Uroporphyrinogen-III synthase from Pontibacillus presents a chemically mixed site, where exposed tyrosine and proline rings lie among acidic and basic side chains. A binder has to cover the rings while giving the nearby charges suitable partners or leaving them in water.

Target sequence: MLPLSGKRILVTREATKAHTITRLIEQQGGISIEIPLLHFQGIYSDENEKIMKQLPSYDWVFFTSTNGIHFFFELMKHYNNTYEQAAKLKFAVIGEKTEEVLNDFGYEAHFIPNTYTGEHLGKEFNEFTSKCCSILVVQGNLAKQSVVQELSTRDHVISTAEMYETRVNVRMKEALKKSLQGTRLDIITFTSPSTVQAFVKLAEEEWREELMSIPCVCIGPSTQAEAIKKGFNYTMIPEYYTVEGMIEVASAYFNKKG

Starting design, a 94-residue minibinder: RRRRRRRRFGGGSPLEEFLEELSDFIFFALNFARSIEQLEDYKAKFGGSGDSGSSDSSSIRSALSEMEEYVEKSADEFEEASDDLLEALKRLLR

All structures and outcomes here reflect how a predictive model sees the interface, and none comes from an experiment. Each round mutates the template, meaning the best design so far, and is judged against it.

## Round 1: R1M, Y42F, E66V

With R1M, Y42F and E66V together, predicted affinity decreases sharply, and the binder cannot be placed reliably. In the template, loop residue Arg1 has no lasting target contact, while Tyr42 in helix 1 rests on the target's Tyr240. Glu66 in helix 2 lies against the target's Thr242 and forms a salt bridge with its Arg13. Valine cannot make that bridge, a plausible cost, though the other mutations may contribute.

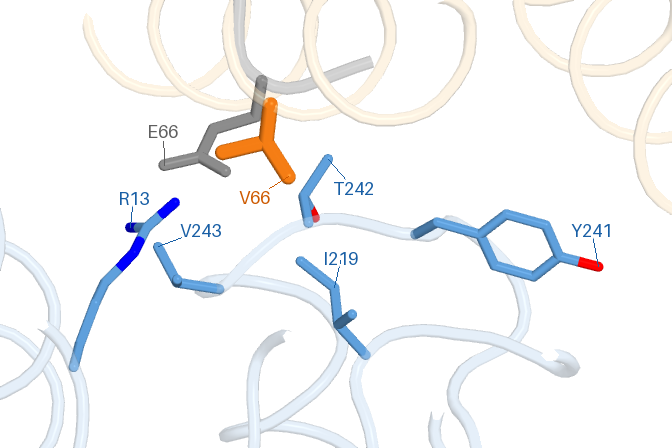
E66V is overlaid on the template's pose near target Arg13 and Thr242, with the old side chain gray, the new one orange and target residues blue. Here and below, any dashes link polar atoms that lie close in one sampled model; the discussion ignores those that don't recur across predictions.

## Round 2: N31K

N31K is predicted to be severely damaging. The binder's Asn31, in helix 1, sits against the target's Pro221, and with lysine no dependable binding arrangement emerges. A long, charged side chain probably fits poorly against this nonpolar ring.

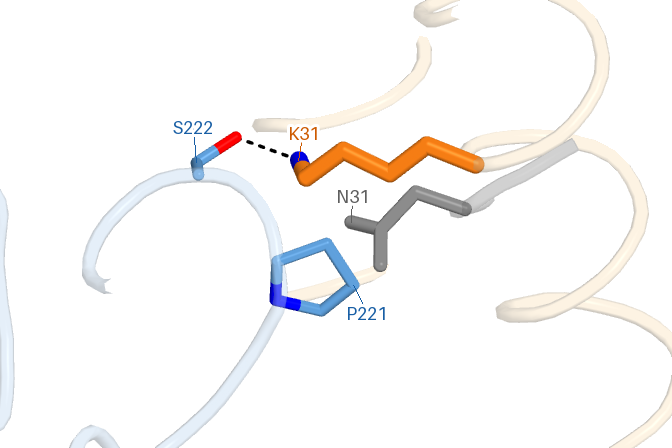
N31K is shown beside target Pro221 and Ser222.

## Round 3: N31L

N31L gives a poorer predicted binder. Leucine keeps the contact with target Pro221 and adds Ser222, but elsewhere the binder's Asp76 and Glu79 lose interactions with target Lys144, and Glu79 loses its hydrogen bond to Thr117. Taken with the lysine result, this suggests that the compact, neutral amide suits the position. The template keeps Asn31.

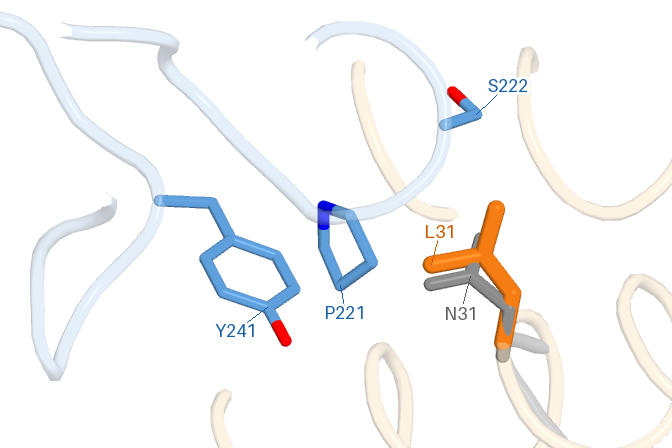
N31L is shown with target Pro221, Ser222 and Tyr241.

## Round 4: S74A

S74A is expected to be a much stronger binder and becomes the template. Neither serine nor alanine at this helix 2 position holds a contact with the target, yet the binder shifts. Its Asp41 now lies against target Tyr240, while its Gln38, Ser65 and Glu66 lose polar links to the target's Glu239 backbone, Lys97 and Arg13, respectively. These contacts do not explain the gain. Alanine favors helices more than serine does, so it may help by steadying the binder's own fold.

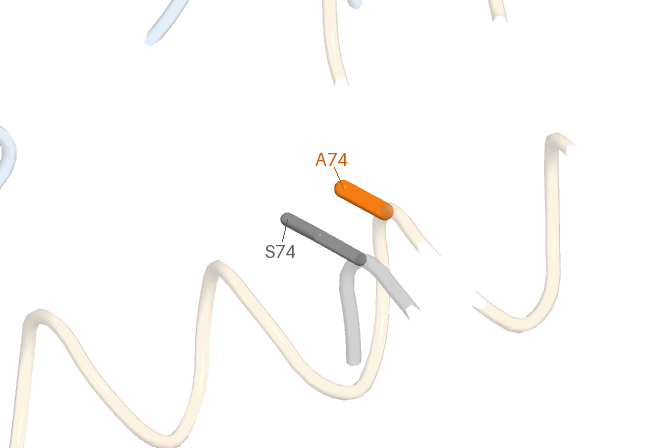
S74A is shown with no target residue near enough to draw.

## Round 5: D83F

D83F is predicted to be tolerated, with no real gain, so the template stays. Neither side chain at this helix 2 position engages the target, which presumably leaves the new ring nothing to cover.

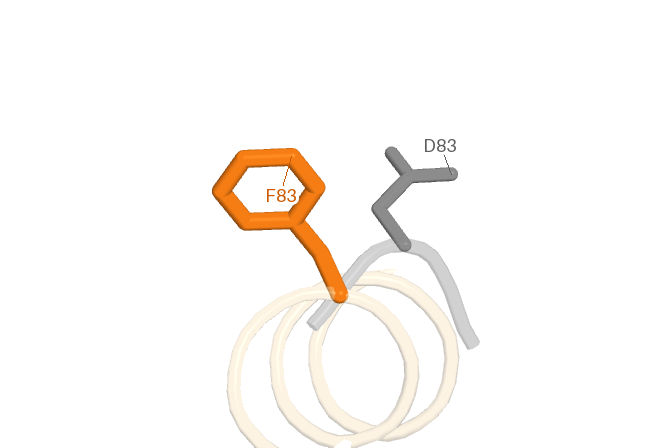
D83F is shown with no target residue close by.

## Round 6: F9R, E66N, E68K

Combining F9R, E66N and E68K ranks far lower, with no trustworthy placement on the target. The template's Phe9, in a loop, and Glu68, in helix 2, have no persistent target partners. Its Glu66 lies against target Thr242 and hydrogen-bonds to the Val243 backbone. A shorter, neutral asparagine may not fill that role, although its effect is not isolated.

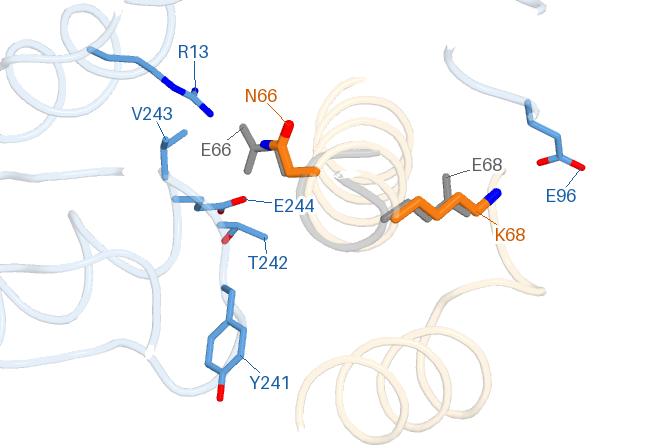
E66N and E68K are overlaid on the template's pose near target Arg13, Glu96, Thr242 and Val243.

## Round 7: K45Q, E69M, E79L

The set K45Q, E69M and E79L is expected to bind far more weakly, and its position is uncertain. In the template, Lys45 in helix 1 grazes target Glu239 and Tyr240. In helix 2, Glu69 forms a salt bridge with target Lys17, and Glu79 brushes Lys144 and Ser146. Each mutation removes a charge near an opposite one, so lost charge complementarity is a reasonable explanation.

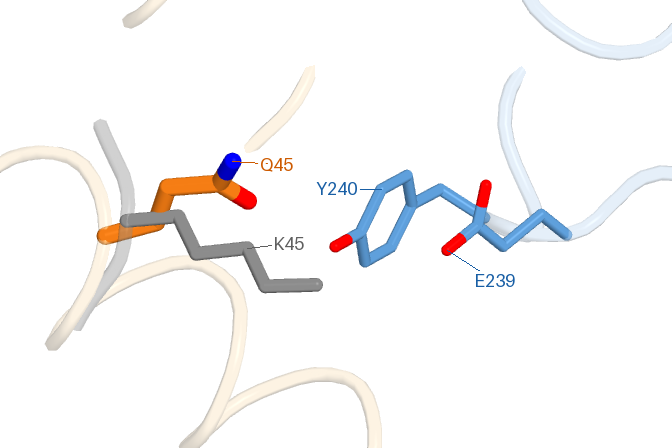
K45Q is overlaid on the template's pose beside target Glu239 and Tyr240.

## Round 8: R1G, S59Y, E68K

Predicted affinity decreases steeply with R1G, S59Y and E68K. Binder position 1 stays free of the target. In helix 2, Tyr59 leans on target Glu244, which serine only skimmed, and Lys68 gains a salt bridge with target Glu96. However, the binder moves: its Asp41 and Phe46 leave target Tyr240, and its Tyr70 loses a hydrogen bond to the Ser222 backbone. The rearrangement may outweigh the local gains, but its cause is unclear.

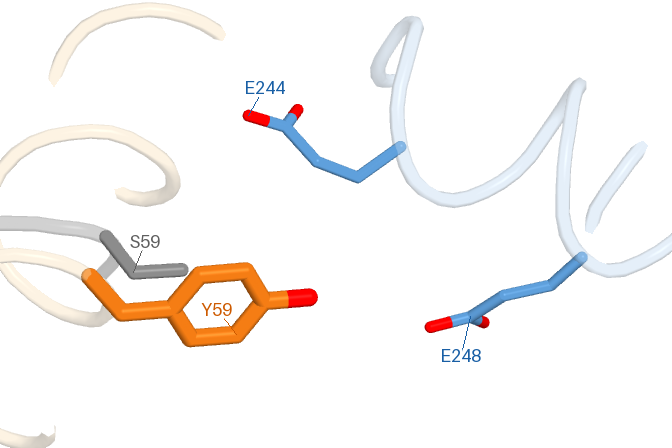
S59Y is shown with target Glu244 and Glu248.

## Round 9: E80D

E80D leaves predicted affinity essentially unchanged and is not kept. The binder's Glu80, in helix 2, only brushes target Lys144, whereas aspartate forms a salt bridge with it. Such a pair may earn little because both charges give up favorable interactions with water.

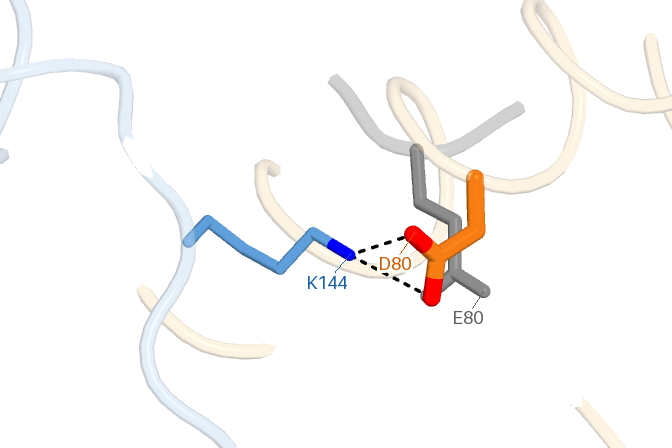
E80D is shown beside target Lys144.

## Round 10: E66N, E68K, E80D

E66N, E68K and E80D together make a much poorer predicted binder. The binder's Asp80 again pairs with target Lys144, and Lys68 lies along target Glu96 and Lys97 while bridging to Glu100. Asn66, however, makes only glancing contacts where glutamate held target Thr242 and the Val243 backbone. The binder shifts, and its Asp41 and Phe46 again leave target Tyr240. Since E80D is tolerated alone, suspicion falls on the other two mutations, with the lost Glu66 contacts a plausible cause.

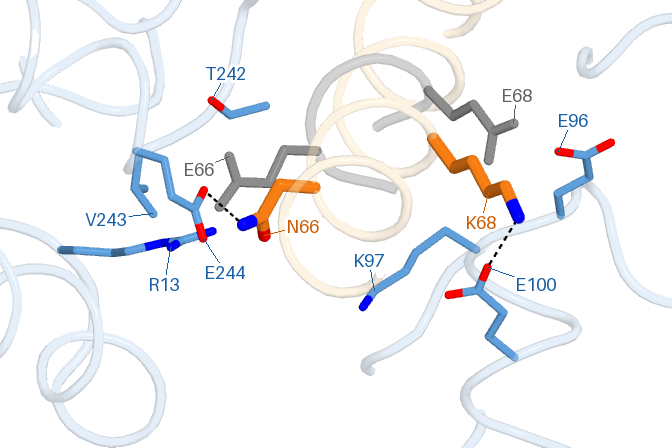
E66N and E68K are shown among target Glu96, Lys97, Glu100, Thr242 and Val243.

## Round 11: G10P

G10P ranks level with the template, which is retained. Proline restricts the backbone, but this binder loop position has no stable target contact either way. An added contact between binder Glu66 and target Val243 brings no evident benefit.

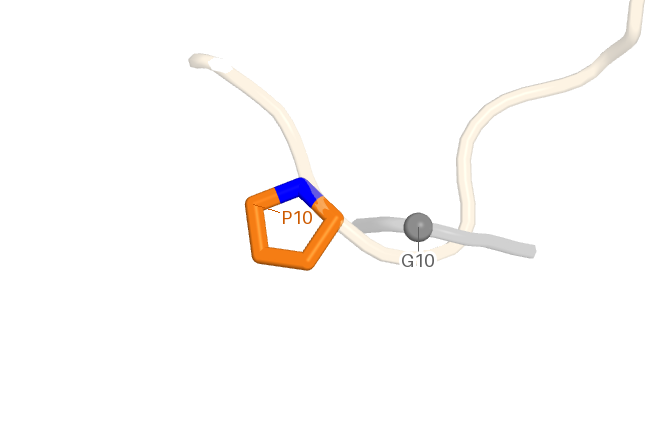
G10P is shown with the old binder overlaid on the new pose and no target residue near enough to draw.

## Round 12: N31L, A63L, S65Y

Introducing N31L, A63L and S65Y is predicted to be highly damaging, and no convincing complex results. All three original side chains touch the target lightly: Asn31 at Pro221 and Ser222 and, from helix 2, Ala63 at Thr242 and Ser65 at Lys97. Enlarging them together may crowd the interface. N31L ranks lower alone on the earlier template, so the helix 2 mutations need not be responsible.

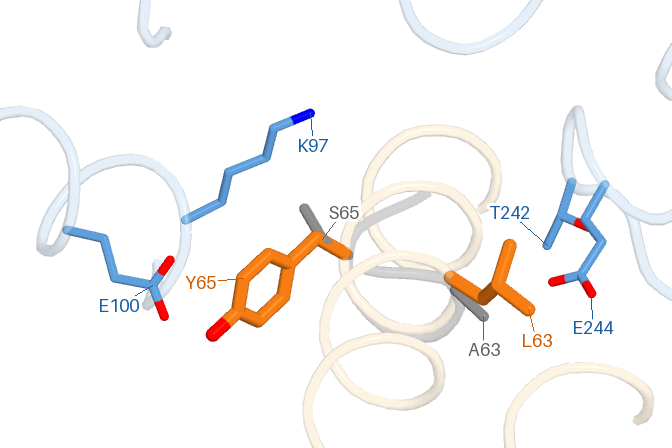
A63L and S65Y are overlaid on the template's pose near target Lys97, Glu100, Thr242 and Glu244.

## Round 13: E66Y, E79D, E80W

The variant carrying E66Y, E79D and E80W ranks much lower and has no reliable binding position. The template's Glu79 and Glu80 only skim target Lys144, whereas Glu66 holds the target's Thr242 and Val243 backbone. A bulky tyrosine may disrupt that fit, though shortening position 79 or placing tryptophan at 80 could also hurt.

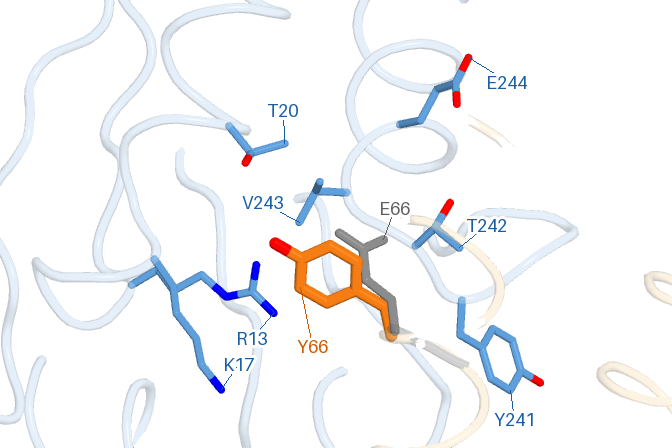
E66Y is overlaid on the template's pose near target Arg13, Lys17, Thr242 and Val243.

## Round 14: S59N

With S59N alone, predicted affinity decreases greatly and the binder's placement becomes uncertain. Its Ser59 has only a faint contact with target Glu244, which does not explain so large an effect. Asparagine's weak preference for helices might play a part.

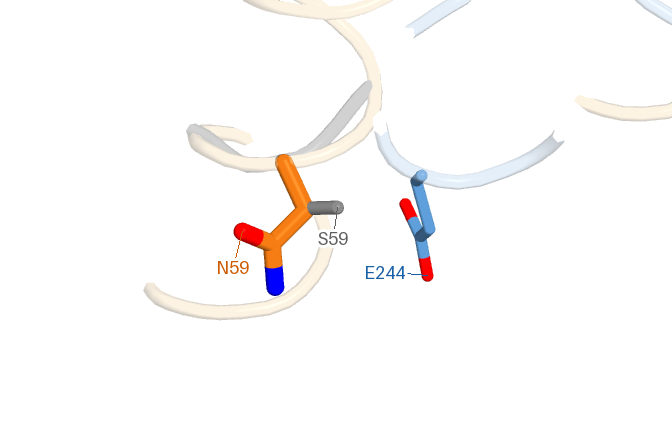
S59N is overlaid on the template's pose beside target Glu244.

## Round 15: Q38V

Q38V is expected to be a far weaker binder, without a credible bound arrangement. The binder's Gln38, in helix 1, lies against target Tyr241 and hydrogen-bonds to its backbone. Valine is shorter and has no polar side-chain atoms, so the loss probably reflects the reach and hydrogen bonding that glutamine supplies.

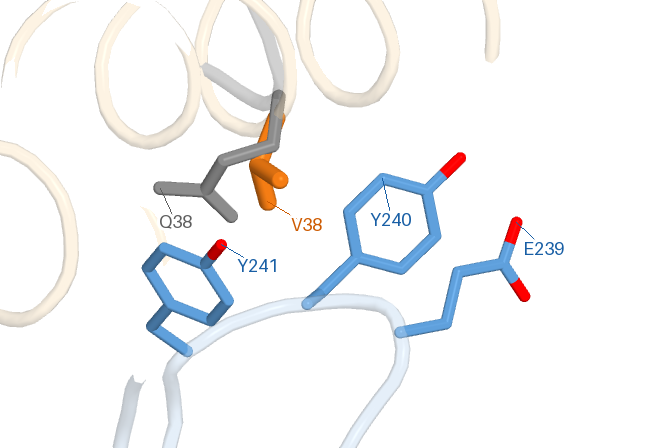
Q38V is overlaid on the template's pose near target Glu239, Tyr240 and Tyr241.

## Round 16: S59Y, A63V, E68K

Together, S59Y, A63V and E68K are predicted to be advantageous, and all three enter the template. The binder's Tyr59 rests on target Glu244 and hydrogen-bonds to Glu248. Val63 also meets Glu244, where alanine only grazed Thr242. Lys68 runs along target Glu96 and Lys97 and forms a salt bridge with Glu100.

In helix 1, Phe28, Asn31 and Gln38 gain contacts with the target's Ser222, Pro221 and Glu239 backbone, respectively. Binder Asp41 loses its contacts with target Tyr240 but also escapes the like charge of Glu239. Round 8 shares S59Y and E68K, so the difference could come from adding Val63, keeping Arg1, or both.

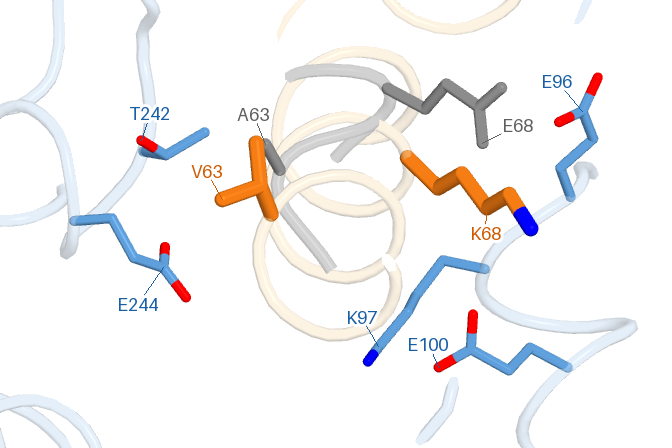
E68K and A63V are shown with target Glu96, Lys97, Glu100, Thr242 and Glu244.

## What this target asks of a binder

The best design carries S59Y, A63V, E68K and S74A. It ranks far higher than the start, and its interface is predicted with confidence.

Final sequence: RRRRRRRRFGGGSPLEEFLEELSDFIFFALNFARSIEQLEDYKAKFGGSGDSGSSDSSYIRSVLSEMKEYVEKAADEFEEASDDLLEALKRLLR

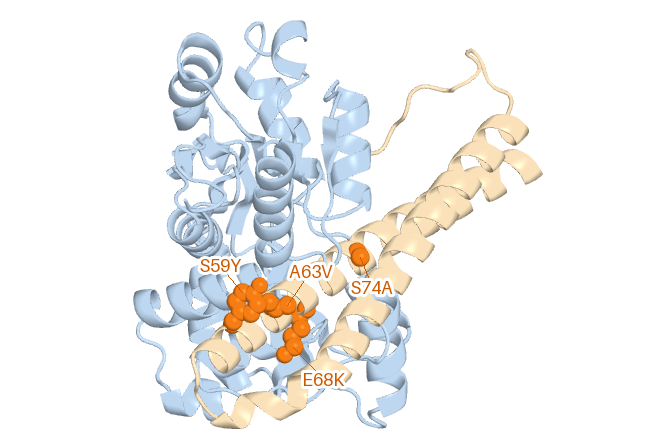
The whole final complex shows the target in pale blue, the binder in pale orange and side chains that differ from the start as orange spheres.

The predictions favor aromatic and nonpolar cover over the target's 219–225 and 240–242 stretches, supplied by binder Phe27, Phe28, Tyr42, Met67 and Tyr70. Beside these they favor neutral amides: a compact Asn31 against target Pro221 and a longer Gln38 reaching the Tyr241 backbone. Alanine is preferred to serine at binder position 74, despite having no target partner.

Around this core, the modelled interface pairs binder Glu66 and Glu69 with the target's basic Arg13 and Lys17 region, and Asp76 with Lys144, while binder Glu72 and Glu79 hydrogen-bond to the target backbone. Binder Tyr59, Val63 and Lys68 meet acidic target patches and are supported only as a set.

The predictions argue against lysine or leucine at binder position 31, valine at 38 and asparagine at 59. Replacing Glu66 or stripping several interface charges also looks risky, though both are tested only in combinations. They give little reason to add a salt bridge or a large ring for its own sake, especially if the binder slips away from target Tyr240.